# Nanobody substitutions against a deaminase domain

The target is a CMP/dCMP-type deaminase domain-containing protein from Candidatus Buchananbacteria: MKKREKTEHPSWEETFMQLAVDSSLRSHCEYVCVGAVIANAEKGHEMVLTTGYNGPPRSIAHCDEVGCSRRDQKGSKIPGRLCVGAHAEINSIANAAKAGIIIDGGALFVTLSPCFECAKHIINSGIKEVVYLRLYSDIFPDKKKEEEMAIELLRQAGRNCRLFKGKVRFETKPE

The starting nanobody, numbered sequentially rather than by an antibody scheme, is: EVQLVESGGGVVQPGGSLRLSCVASRILVSRSIMAWYRQTPGNQRDWLATIFRNGRTDYADSVKGRFTVSRDNAKNTVYLQMNSLRPEDTALYYCRDSWRGYWGQGTLVTVSS

All structures and binding effects here are model predictions, so experiments might show something different.

1. In the binder, I27 in CDR1 grazes target T172 and K173, while R100 in CDR3 packs on target F170 and hydrogen-bonds to R134 through its backbone. Is I27L with R100H a predicted gain, a loss or neutral? A loss, so the starting design remains the parent sequence. H100 keeps both contacts and L27 grazes only K173. Binder W99 trades target I139 for V32, but no single change clearly explains the result.

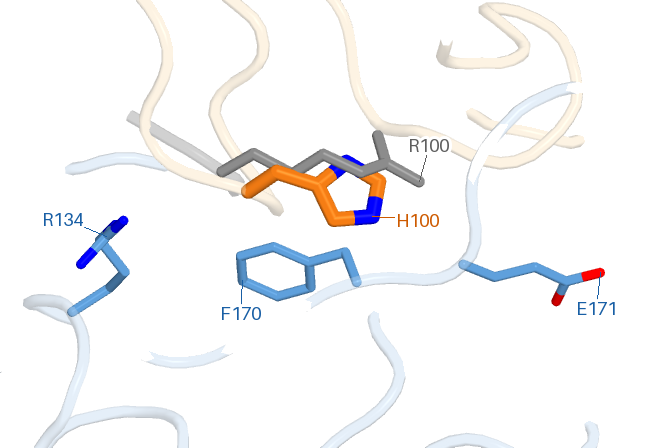
R100H beside target R134, F170 and E171, with the old side chain gray, the new one orange and target residues blue. In every panel, a dashed line is a polar contact in that particular model; some don't hold up in repeat predictions, and the text doesn't count them.

2. In CDR2, binder F52 lies against target Y31 and F140, and binder R56 touches Y31, the backbone of G75 and the like-charged R71. Does F52V with R56G enhance predicted binding? No, it is essentially unaltered, and the parent stays. V52 reaches both aromatic rings, while G56 makes no steady contact. Losing the arginine's packing may be offset by relief from charge repulsion.

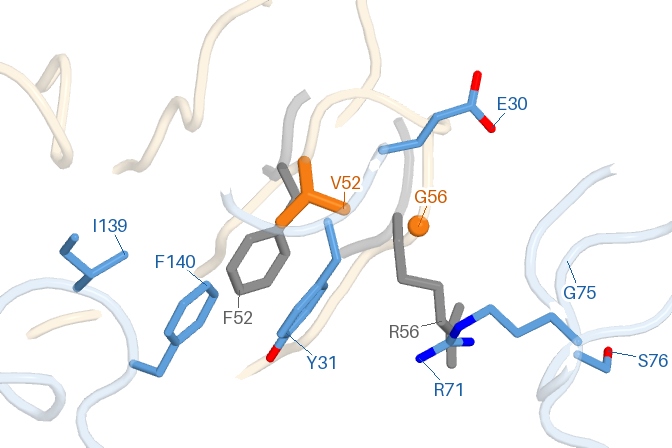
F52V and R56G with target Y31, R71, G75 and F140.

3. Binder W99 in CDR3 packs on target T111, I139 and F170, with a backbone hydrogen bond to R134. Should we expect W99F to leave binding intact, or change it? Change it, for the better, and this variant becomes the parent sequence. F99 keeps the hydrogen bond and trades I139 for target L133. The smaller ring probably fits this largely hydrophobic site more comfortably.

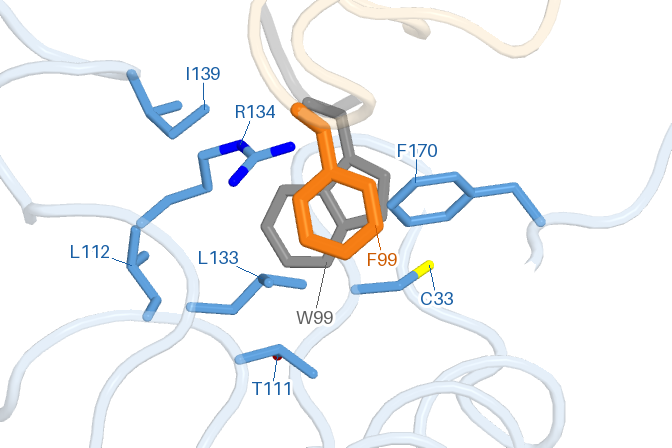
W99F among target T111, L133, R134, I139 and F170.

4. Binder R26 in CDR1 hydrogen-bonds to the backbone of target K173 and packs on E175, while binder S98 brushes target R134, D138 and I139. Is R26P with S98V predicted to bind worse than the parent? Yes, far worse, and both are dropped. The model finds no reliable placement for the nanobody. Proline lacks the amide hydrogen used in backbone pairing, and valine could crowd CDR3, so either may be responsible.

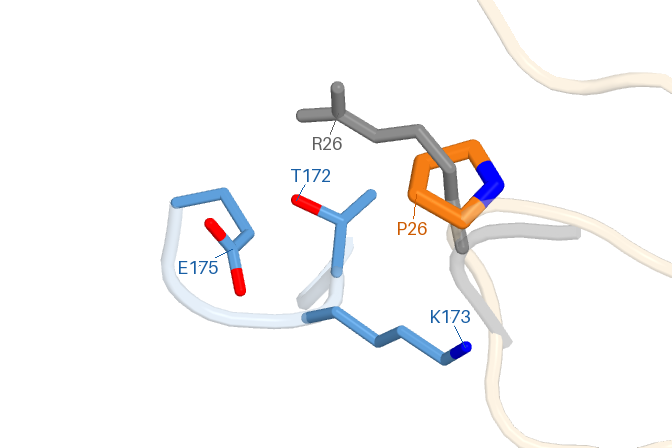
R26P near target T172, K173 and E175.

5. Binder F52 packs on target Y31 and F140, and binder R56 contacts Y31 near the positive R71. Does F52Y with R56Y count as a predicted gain, a loss or neutral? Neutral, so the parent is unchanged. Y52 adds a hydrogen bond to the backbone of target I139, and Y56 rests on Y31, R71 and G75. The new bond may merely replace one with water.

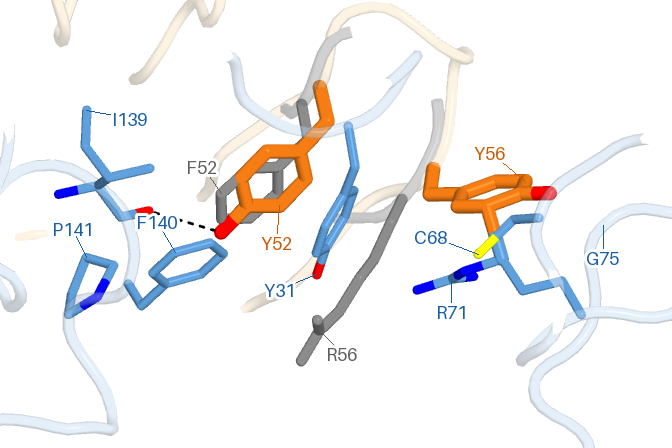
F52Y and R56Y with target Y31, R71, G75, I139 and F140.

6. Binder R53 in CDR2 only skims target C29, E30, Y31 and C33. Does R53M improve modelled binding? No, it stays about the same, and the substitution is not kept. Methionine skims the same residues, which suggests the arginine's charge contributes little here.

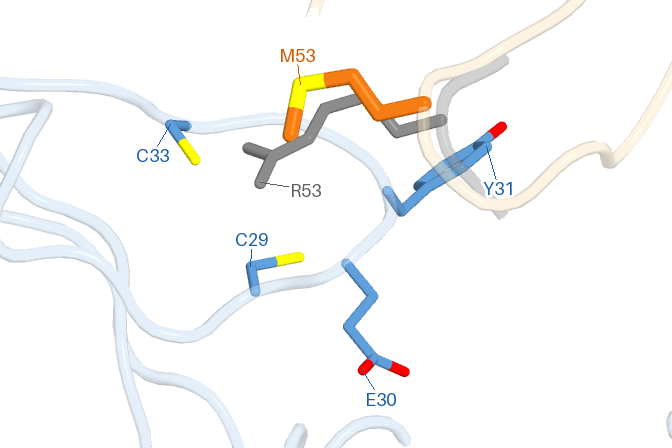
R53M beside target C29, E30, Y31 and C33.

7. Binder F99 packs on target T111, L133 and F170, and binder R100 also leans on F170. Both hold target R134 through their backbones. Should we expect F99W with R100E to preserve binding, or alter it? Alter it, much for the worse, so the parent stands. E100 keeps its contacts, but W99 now packs only on target L112, and the backbone bonds from binder R26 to target K173 and binder N54 to target E30 disappear. The larger ring may shift the nanobody, and glutamate may be unwelcome near target E171.

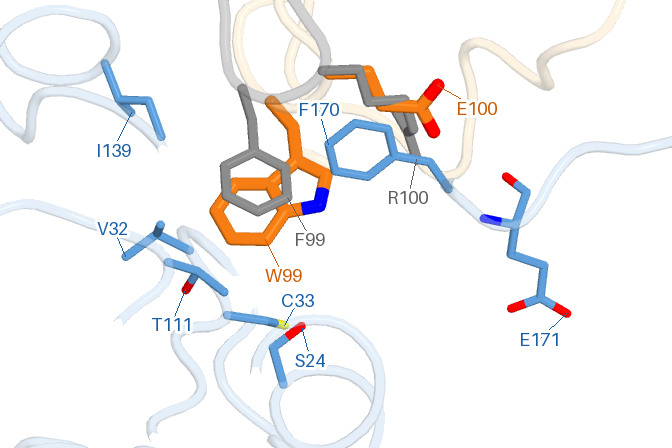
F99W and R100E with target T111, I139, F170 and E171.

8. In CDR1, binder I27 has no steady target contact and binder I33 packs on target I139. Is I27V with I33V a weaker predicted binder than the parent? Yes, it is weaker, and neither is retained. V27 grazes target T172, while V33 only brushes Y31 and I139. Shortening position 33 plausibly loosens a hydrophobic contact, although the two substitutions are not separated.

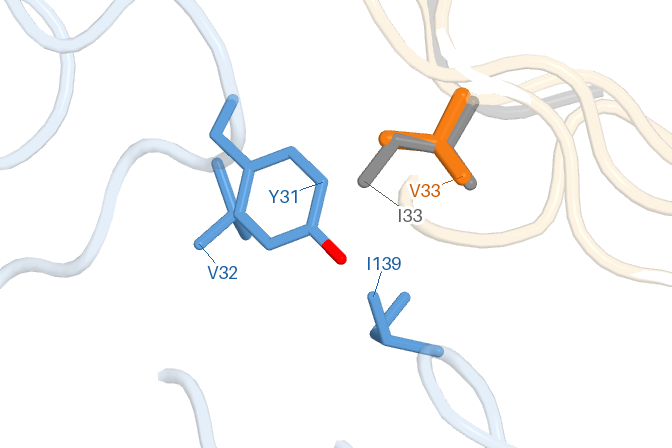
I33V near target Y31, V32 and I139.

9. Binder V29 in CDR1 makes no lasting target contact, while binder F99 sits against target T111, L133 and F170. Is V29L with F99W a gain, a loss or neutral in the model? A loss, leaving the parent in place. L29 stays off the target, and W99 gives up L133 while reaching target S24, V32 and C33. Broader contact need not mean better fit, and the result agrees with variant 3, though L29 may contribute.

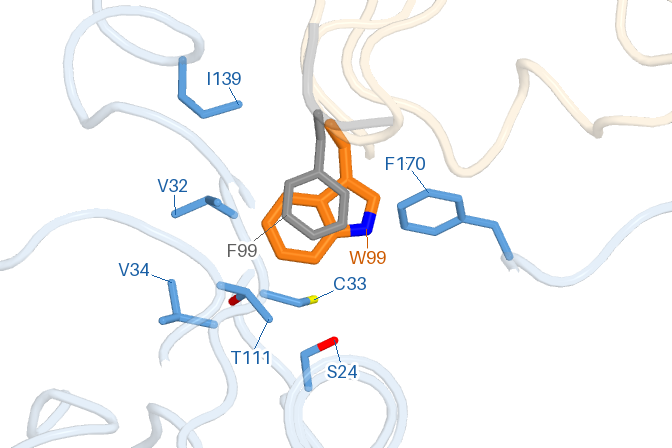
F99W among target S24, V32, C33, T111 and F170.

10. Binder R53 lightly touches target C29, E30, Y31 and C33, and binder G101 in CDR3 grazes target R134. Does R53M with G101D strengthen predicted binding? Yes, and both enter the parent sequence. M53 now packs on target E30 and V32, and binder F99 gains packing on R134, though D101 itself still only grazes it. Since R53M alone is neutral, the gain likely needs D101, by itself or with methionine, perhaps because it steadies the loop.

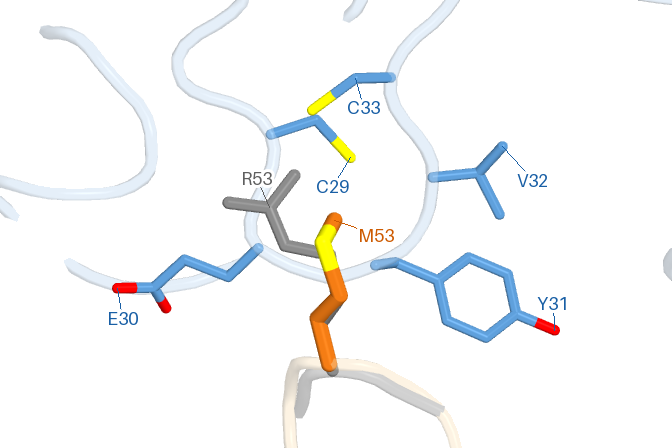
R53M with target C29, E30, Y31, V32 and C33.

11. Binder S98 sits lightly against target R134, D138 and I139, while binder R100 packs on F170 and makes a backbone bond to R134. Should we expect S98D with R100K to leave binding as it is, or change it? Change it, sharply for the worse, and both are discarded. No dependable complex emerges. Aspartate could be repelled by D138, or lysine could be a poor stand-in for arginine's flat guanidinium group against F170.

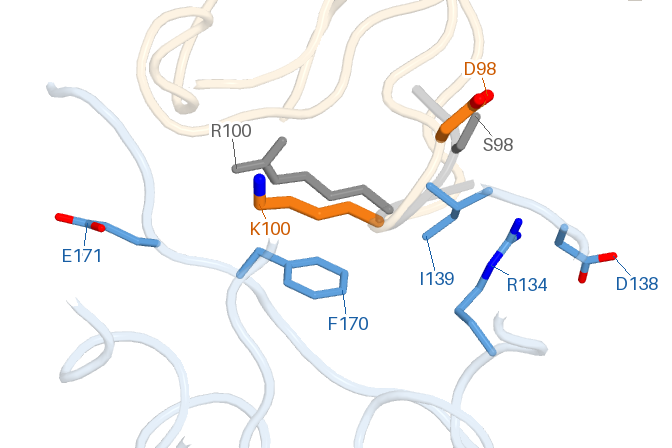
S98D and R100K near target R134, D138, I139 and F170.

12. Binder F52 packs on target Y31, V32 and F140, and binder D101 just reaches target R134. Is F52I with D101E worse than the parent in predicted binding? Yes, it is worse, so the parent holds. E101 forms a salt bridge with R134 but also approaches the negative target D138. I52 loses V32, and binder N54 and R56 stop packing on Y31. These costs may outweigh the salt bridge, although valine is tolerated at 52 in variant 2.

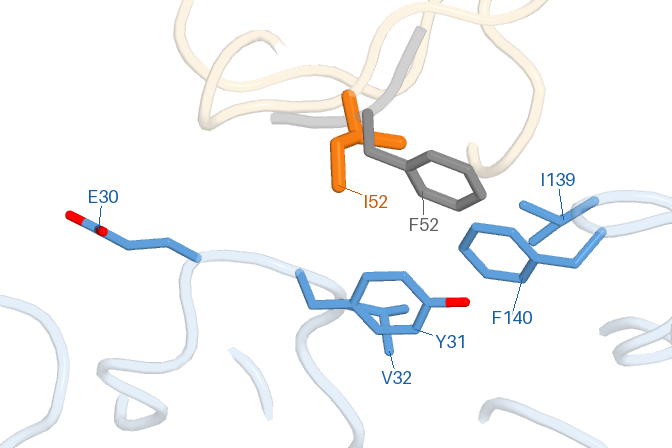
F52I beside target Y31, V32 and F140.

13. Binder N54 in CDR2 pairs backbones with target E30 and packs on E30 and Y31. Binder F99 packs on target T111, L133, R134 and F170. Is N54S with F99I a computed gain, a loss or neutral? A large loss, and neither is carried forward. S54 still bonds to E30 but leaves Y31, I99 packs only on F170, and binder R26 loses bonds to target T172 and K173. Isoleucine probably underfills the site, though serine may share the blame.

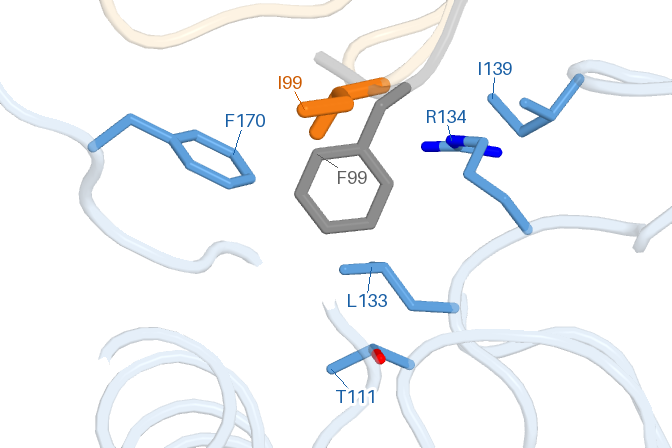
F99I with target T111, L133, R134, I139 and F170.

14. Binder R56 packs on target Y31 close to the positive R71, and binder D101 grazes target R134. Does R56S with D101Q enhance binding in the model? Yes, and this variant becomes the parent sequence. S56 only brushes Y31 and R71, Q101 packs on R134, and binder F99 adds target I139. The gain comes despite losing binder R96's salt bridge to target D138 and binder R100's backbone bond to R134. Less repulsion at R71 may help, but other variants that remove R56 are neutral, so Q101 or the pairing may matter.

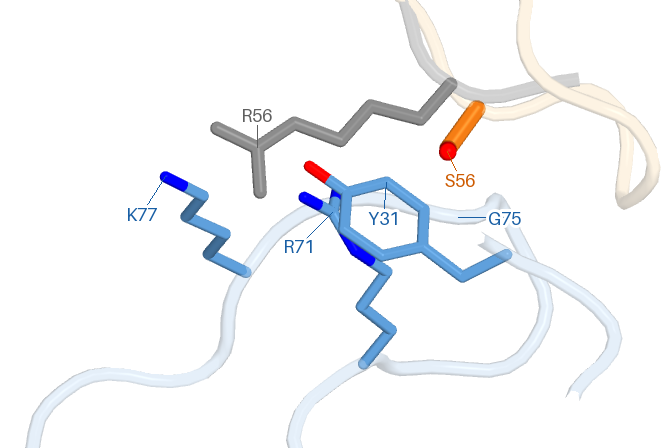
R56S near target Y31, R71, G75 and K77.

15. Binder I33 packs on target V32 and I139, and binder F99 contacts target T111, L133, R134, I139 and F170. Should we expect I33L with F99L to keep binding intact, or change it? Change it, drastically for the worse, so the parent is retained. The model cannot settle on a bound arrangement. Both original residues touch I139, and reshaping them together may disrupt that shared hydrophobic patch.

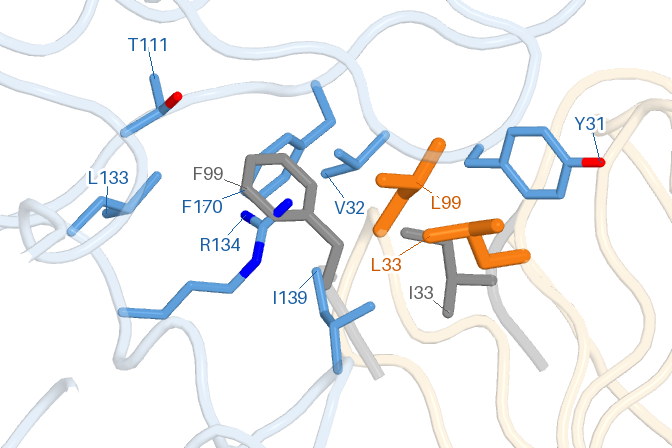
I33L and F99L with target V32, T111, L133, I139 and F170.

The best design is variant 14, which carries R53M, R56S, W99F and G101Q and is predicted to bind far better than the starting nanobody: EVQLVESGGGVVQPGGSLRLSCVASRILVSRSIMAWYRQTPGNQRDWLATIFMNGSTDYADSVKGRFTVSRDNAKNTVYLQMNSLRPEDTALYYCRDSFRQYWGQGTLVTVSS

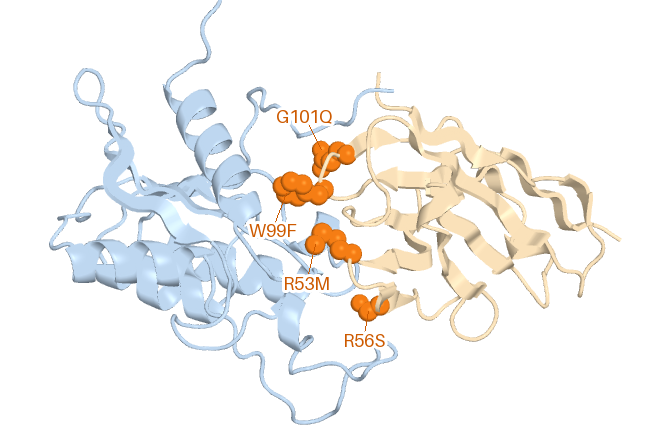
The final complex, with the target pale blue, the binder pale orange and side chains that differ from the start shown as orange spheres.

Against this target, the predictions favor a well-fitted hydrophobic center. Phenylalanine at binder position 99, against target T111, L133, R134, I139 and F170, has the clearest support, since it beats tryptophan in a single substitution. Binder I33 covers target V32 and I139, and F52 covers Y31, V32 and F140, although valine and tyrosine at 52 are tolerated alongside changes at 56. Framework W47 adds packing on target P141 and D142.

Around that center, the modelled interface relies on backbone pairing from binder R26 to target K173 and from binder N54 to target E30. The predictions also favor keeping a small serine at binder position 98 and arginine at 100 against target F170. The best design uses uncharged side chains at the edges: M53 on target C33, S56 near target R71 and Q101 on target R134.

The substitutions to be wary of are proline at binder position 26, valine or leucine at 33, serine at 54, valine or aspartate at 98, tryptophan or aliphatic residues at 99, and histidine, lysine or glutamate at 100. Apart from tryptophan at 99, each appears only in a paired substitution, so its individual cost is uncertain. An extra hydrogen bond or salt bridge is no guarantee of better predicted binding.